# Nanobody changes against a Veillonella phage repressor protein

An arginine on a helix stood out in the binding site on the target, a phage repressor protein from Veillonella. The starting nanobody met it with acidic side chains, a backbone hydrogen bond and a nearby positive charge. All structures here were predicted, and the binding outcomes were computed from them, not measured.

Target sequence: MDVQALKAKILSCGYNIVEFSDRVGIDRSTFYRRLDKDGNNFTIEEALRIKAVLSLTDSEAYSIFLSK

Starting nanobody: QVQLVESGGGLVQTGGSLRLSCAASGRTSSIDDMGWFRQAPGKEREFVSSILWRNGFPFYANSVKGRFTISRDNAKNTVYLQMNSLKAEDTAVYYCAARVNPKGKYDSPGSYNYWGQGTQVTVSS

Predicted complex (target, then binder):
Amino acid sequence: MDVQALKAKILSCGYNIVEFSDRVGIDRSTFYRRLDKDGNNFTIEEALRIKAVLSLTDSEAYSIFLSK
Amino acid sequence: QVQLVESGGGLVQTGGSLRLSCAASGRTSSIDDMGWFRQAPGKEREFVSSILWRNGFPFYANSVKGRFTISRDNAKNTVYLQMNSLKAEDTAVYYCAARVNPKGKYDSPGSYNYWGQGTQVTVSS
Repeated sequence: MDVQALKAKILSCGYNIVEFSDRVGIDRSTFYRRLDKDGNNFTIEEALRIKAVLSLTDSEAYSIFLSK
Repeated sequence: QVQLVESGGGLVQTGGSLRLSCAASGRTSSIDDMGWFRQAPGKEREFVSSILWRNGFPFYANSVKGRFTISRDNAKNTVYLQMNSLKAEDTAVYYCAARVNPKGKYDSPGSYNYWGQGTQVTVSS
């Protein structure tokens, strides 16, 4: 996935990384580990929560989660 | 500035269904999330379900996934909790809650600014 695009979108929506992990219900240390692994370990449920909280379009979600 | 009114509680046998409603009034345009918590006697208030107001995305406690469905009607400023396959352990006072601050854990009572008076749900075996 595109970790930098995800981080940029989180910040543009007014969150820091810690606030965002709380909002989507992903443990803070787990969220950082997900990001460190190029986002490859996010579950589908976690990605759906991220998409919903950031109000991503289907196209944006595809660009972030399903691209390299 | 936000008032929440629950309805739909009652007595039901195990395996039965109930539908809770929570109508919001006042400054409802500031609401970010609405949801449901429940409290059994002698226990802490625990998260049941919530819904993002802007897009309808639901969150569920693991104990209710697959049995409960949260939904909303934006025109009526109302959130609903459809409770199916009810169990004795679902017996509690159910509280509607709303928050205007999108930061903080979605399943923490301390993240919520407004609360209803509660509605009793009793599941008899």

Numbering ran sequentially along each chain, without an antibody scheme. In the starting model, the binder's CDR1 loop faced target Arg23, CDR2 covered the target stretch from Leu48 to Ser55, and CDR3 lay along target residues between Gly14 and Gly25. Each candidate was compared with its parent sequence, the best design up to that point.

1. Asp32Tyr + Tyr106His was predicted to weaken binding greatly. In the parent sequence, Asp32 in CDR1 formed a salt bridge with target Arg23, and Tyr106 in CDR3 rested against target Val24 and Gly25. The candidate gave up the negative charge and carried a smaller, more polar ring at 106. It could not be placed reliably, and the effects of the two changes could not be separated.

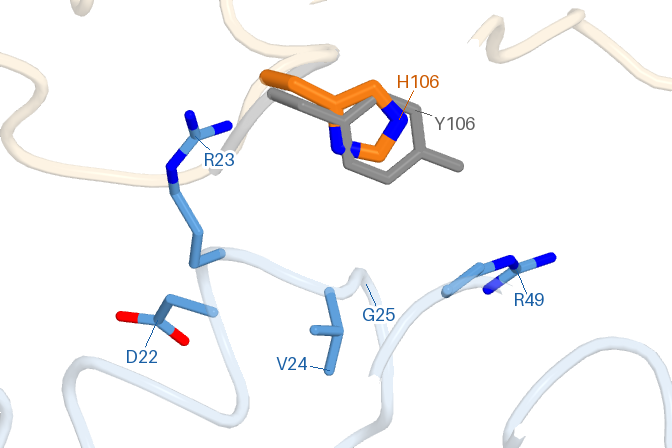
Tyr106His laid onto the parent's pose near target Val24, Gly25 and Arg49, with the old side chain gray, the new one orange and target residues blue. These views use one predicted model apiece and draw its polar contacts as dashes; some don't hold up in repeat predictions, and the text doesn't count them.

2. With Asp107Gly, computed binding went up. Neither residue at this CDR3 position kept steady contact with the target, but other loop residues gained: binder Arg99 packed against target Arg23, the Pro102 backbone hydrogen-bonded to target Tyr15, and Tyr106 made a backbone-to-backbone hydrogen bond with target Asp22. Glycine's flexibility, or the removal of a charge, may have let the loop settle closer. This candidate became the parent sequence.

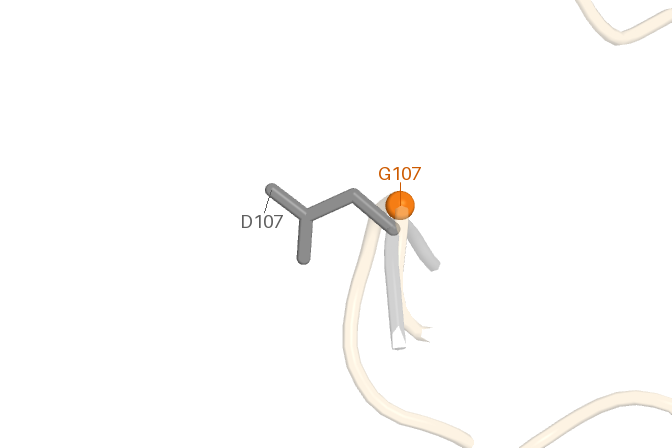
Asp107Gly, with no target residue near enough to be drawn.

3. Phe57Gln + Tyr106Asp sent computed binding far down. Phe57 in CDR2 had lain against target Leu48, Arg49 and Ala52. Tyr106 in this parent touched target Val24, Gly25 and Arg49, and also hydrogen-bonded to that arginine. No dependable pose emerged, plausibly because both aromatic surfaces gave way to smaller polar groups, one of them an acid near target Asp22.

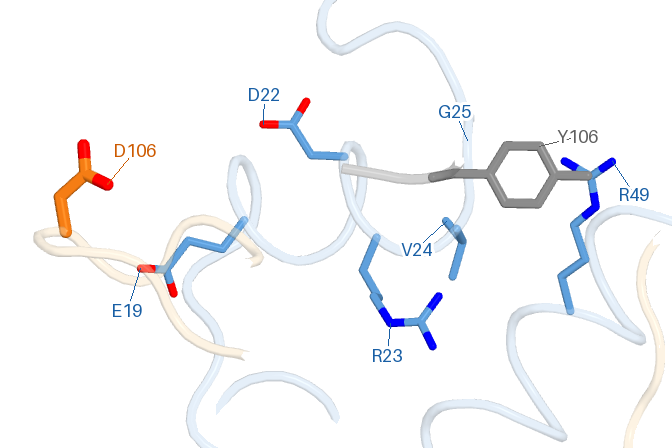
Tyr106Asp laid onto the parent's pose, with target Asp22, Val24, Gly25 and Arg49.

4. Phe57Tyr was predicted to weaken binding. The ring still met target Leu48 and Ala52 but lost its packing against Arg49. Binder Lys65, in the framework, also ceased to sit near the like charge of that arginine, which did not compensate. The added hydroxyl apparently suited this largely nonpolar patch less well than a bare ring.

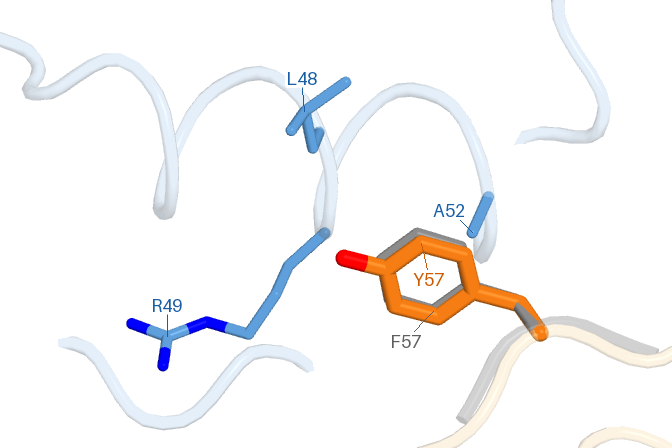
Phe57Tyr beside target Leu48, Arg49 and Ala52.

5. For Arg99Lys + Gly104Ser, both in CDR3, computed binding went down sharply. Arg99 had packed against target Arg23 despite their shared charge, while Gly104 only grazed target Asp22 and Arg23. The candidate's placement was too uncertain to show new contacts. The loop may have needed glycine's small size or backbone freedom at 104, although that change was not tried alone.

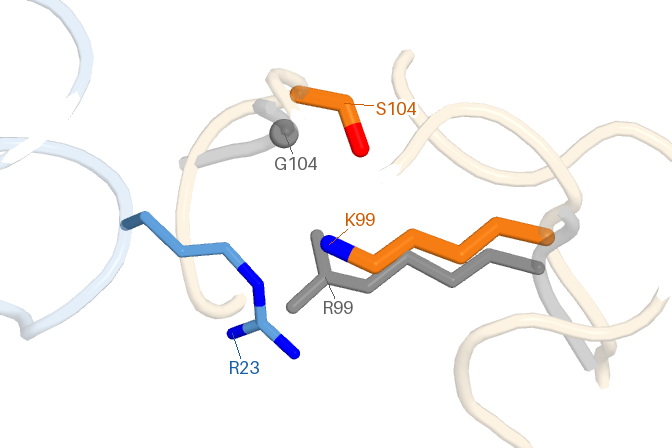
Arg99Lys + Gly104Ser, shown with target Arg23.

6. Tyr106Trp brought computed binding down. The backbone hydrogen bond to target Asp22 and the contact with Gly25 survived, but the contacts with target Val24 and Arg49 disappeared, and binder Arg99 no longer packed against target Arg23. The bulkier indole, lacking tyrosine's hydroxyl, seemed to fit this space less comfortably.

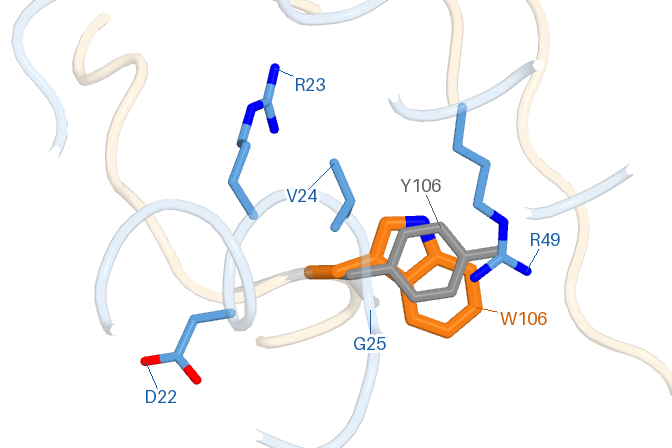
Tyr106Trp with target Asp22, Val24, Gly25 and Arg49.

7. The Lys103Arg change was predicted to weaken binding. At this CDR3 position, arginine preserved the hydrogen bond to the target Gly14 backbone, the contact with Tyr15 and the salt bridge with Glu19. Packing against Glu19 was lost, as was that between binder Arg99 and target Arg23. Charge alone thus seemed insufficient, and lysine's slender chain probably fitted better.

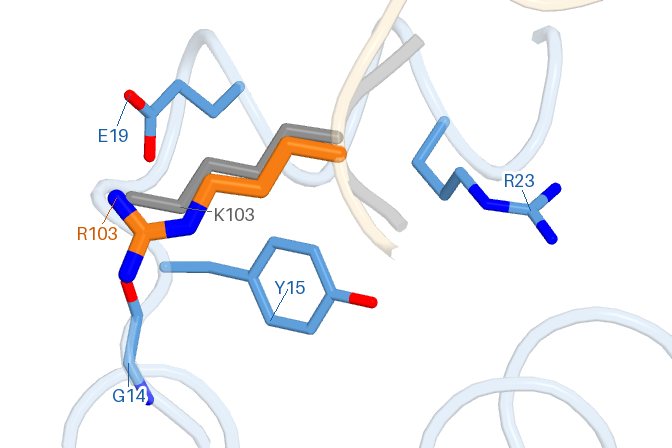
Lys103Arg near target Gly14, Tyr15 and Glu19.

8. Asn55Met + Arg99Pro produced a large fall in computed binding. Asn55 in CDR2 had hydrogen-bonded to the backbone of target Ala52, a role that methionine's side chain could not fill. Proline removed the long side chain beside target Arg23 and may have distorted the base of CDR3. No trustworthy pose was found, and either change could have been responsible.

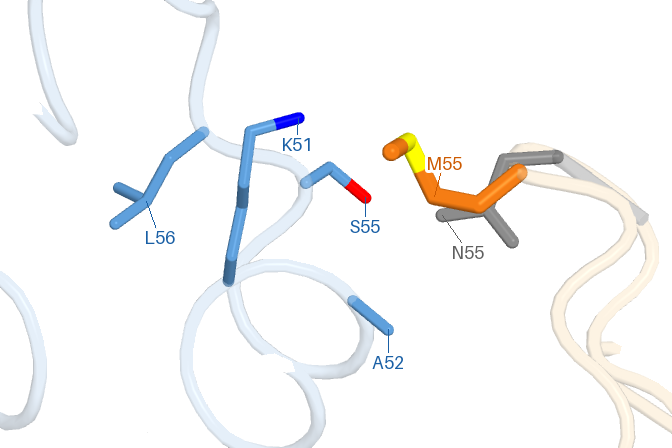
Asn55Met with target Lys51, Ala52, Ser55 and Leu56.

9. After Lys105Arg, computed binding went down. Both side chains at this CDR3 position leaned on target Asp22, so the local contacts did not explain the result. Elsewhere, binder Arg99 lost its packing against target Arg23, perhaps reflecting a small shift of the loop.

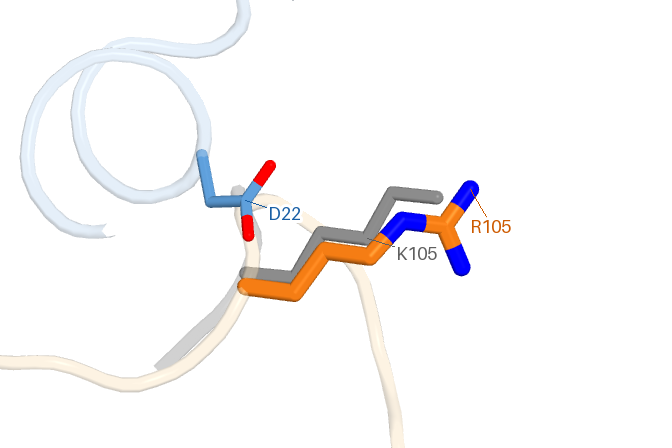
Lys105Arg beside target Asp22.

10. Arg99Glu + Gly104Lys was predicted to weaken binding severely. Glutamate might have turned the repulsion from target Arg23 into attraction, but lysine put a long, charged side chain where glycine had just brushed target Asp22 and Arg23. The candidate found no convincing placement. As in candidate 5, the loss of Gly104 was a possible cause, confounded by the change at 99.

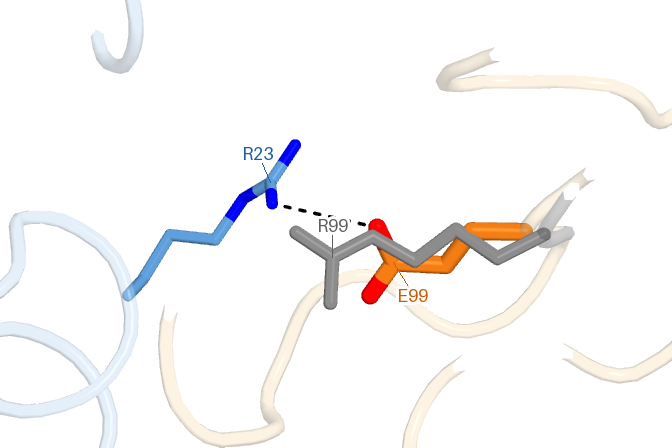
Arg99Glu beside target Arg23.

11. Asn55Val + Lys103Asp left computed binding about the same. The nanobody, however, adopted a different pose. Position 55 traded its hydrogen bond to target Ala52 for packing against target Ala8, and position 103 left target Gly14, Tyr15 and Glu19 without finding a steady partner. The tie therefore said little about tolerance of these changes in the original pose, and the parent sequence was kept.

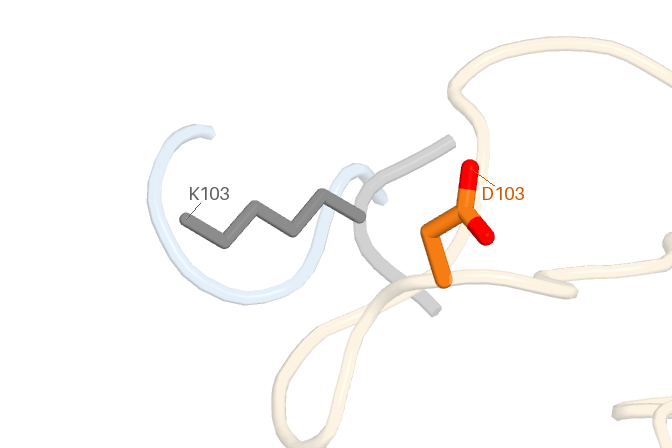
Lys103Asp with the old binder laid onto the new pose and no target residue close enough to draw.

12. With Arg54Leu + Tyr106Ile, computed binding went far down. Arg54 in CDR2 had hydrogen-bonded to target Ser55 and the Val53 backbone, and Tyr106 had reached from target Val24 and Gly25 to Arg49. Neither new side chain could form hydrogen bonds, and isoleucine's branching near the backbone may have strained CDR3. Without a reliable pose, both explanations stayed tentative.

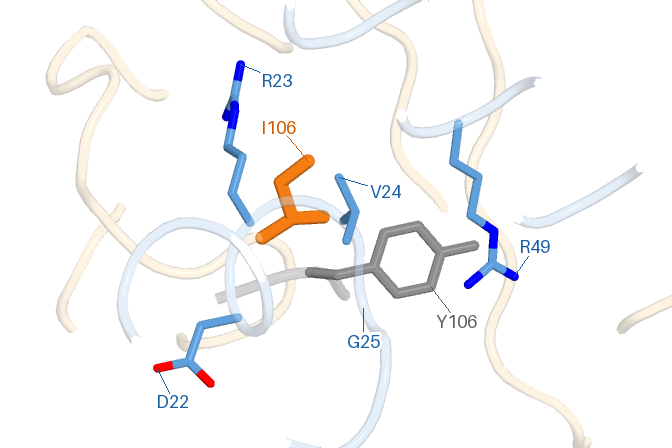
Tyr106Ile with target Asp22, Val24, Gly25 and Arg49.

13. Arg99Lys alone made no appreciable difference to computed binding. A positive charge remained near target Arg23, although the packing against it was lost, along with the contact between binder Tyr106 and target Val24. This tolerance implicated Gly104Ser, alone or in combination, in the drop seen for candidate 5. The parent sequence stayed as it was.

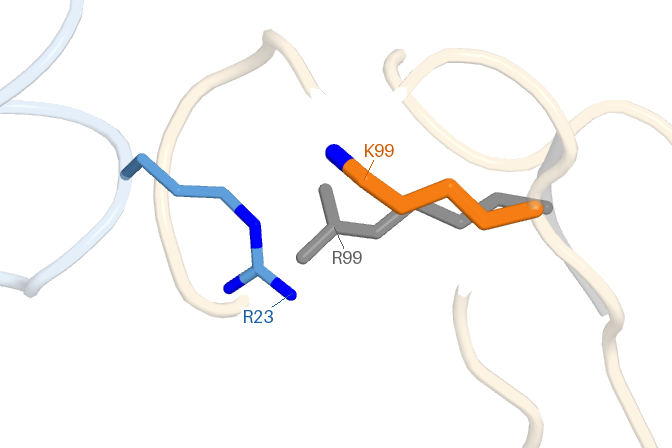
Arg99Lys beside target Arg23.

14. Phe59Leu + Tyr106Leu was predicted to weaken binding greatly. Phe59 in CDR2 and Tyr106 in CDR3 had both pressed against target Arg49, and aromatic rings often pair well with arginine. Removing both may have left that residue poorly covered, but the modelled complex was too uncertain to show this or to divide the blame.

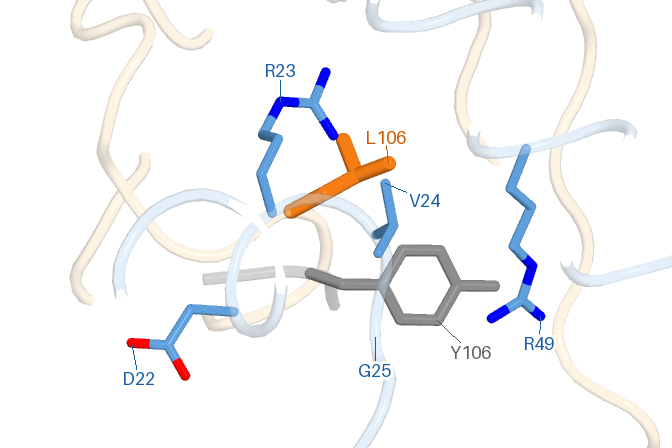
Tyr106Leu laid onto the parent's pose, with target Asp22, Val24, Gly25 and Arg49.

15. Asp32Ser + Tyr106Leu was predicted to strengthen binding. Ser32 only skimmed target Arg23, where aspartate had made a salt bridge. Leu106 kept the backbone hydrogen bond with target Asp22 and the contact with Gly25, but lost Val24 and Arg49, and binder Arg99 stopped packing against target Arg23. These losses did not explain the gain, and neither change could be credited alone. Leucine was evidently acceptable at 106 here, which cast suspicion on Phe59Leu, or its pairing with Tyr106Leu, in candidate 14. Ser32 and Leu106 were carried into the parent sequence.

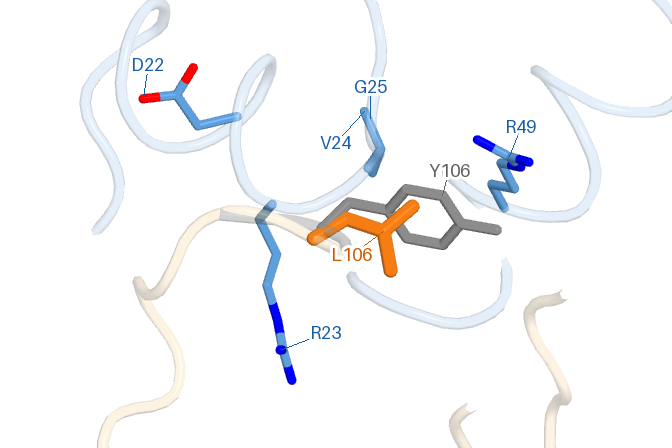
Tyr106Leu with target Asp22, Val24, Gly25 and Arg49.

16. With Arg54Asn + Arg99Lys, computed binding went up by a wide margin. In this parent, Arg54 had scarcely reached target Ser55, whereas the shorter, neutral Asn54 hydrogen-bonded to it. Lys99 kept a like charge near target Arg23. Because Arg99Lys had been neutral in candidate 13, Arg54Asn seemed the likelier contributor, though that comparison involved a different parent. Both changes were kept.

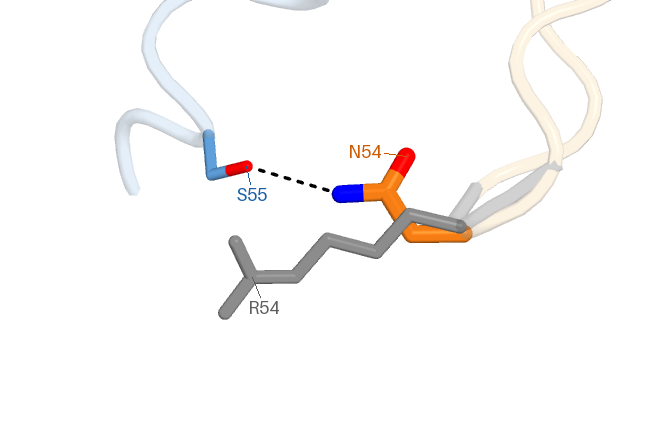
Arg54Asn beside target Ser55.

Candidate 16 was the best overall, carrying Asp32Ser + Arg54Asn + Arg99Lys + Tyr106Leu + Asp107Gly. Its computed binding was far above that of the starting nanobody, and its interface was predicted with confidence.

Final nanobody: QVQLVESGGGLVQTGGSLRLSCAASGRTSSISDMGWFRQAPGKEREFVSSILWNNGFPFYANSVKGRFTISRDNAKNTVYLQMNSLKAEDTAVYYCAAKVNPKGKLGSPGSYNYWGQGTQVTVSS

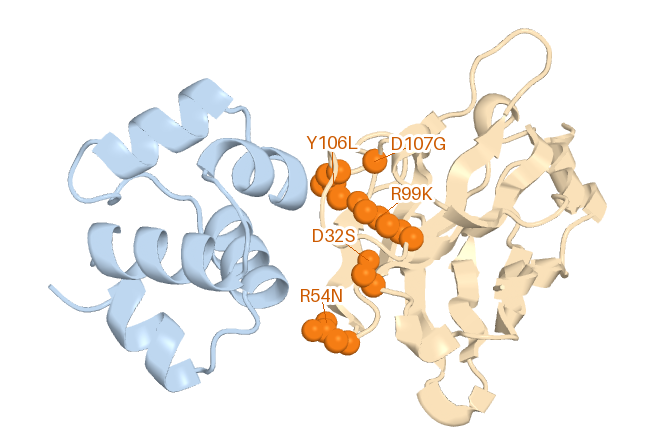
The whole final complex, with the target pale blue, the binder pale orange and the side chains that differ from the start as orange spheres.

On the CDR2 side, the predictions favored nonpolar cover for the target helix: binder Leu52 against target Ala52 and Val53, Phe57 across Leu48, Arg49 and Ala52, and Phe59 against Arg49. Small amides edged this patch, with binder Asn54 and Asn55 hydrogen-bonding to target Ser55 and the Ala52 backbone, respectively. Salt bridges from binder Asp33 to target Arg23 and from binder Lys65 to target Glu45 persisted, though these positions, like Leu52 and Pro102, were never varied.

In CDR3, the predictions favored lysine over arginine at 103, facing target Glu19, and at 105, facing target Asp22. They also favored glycine at 107 and probably at 104, with backbone hydrogen bonds from binder Pro102 to target Tyr15 and Arg23, and from position 106 to target Asp22. Tyrosine served at 106, as did leucine alongside Ser32. The changes to avoid, by these predictions, were enlarging the rings at 57 or 106 and, less certainly because they came in pairs, removing either interface phenylalanine, replacing Gly104 or placing proline at 99.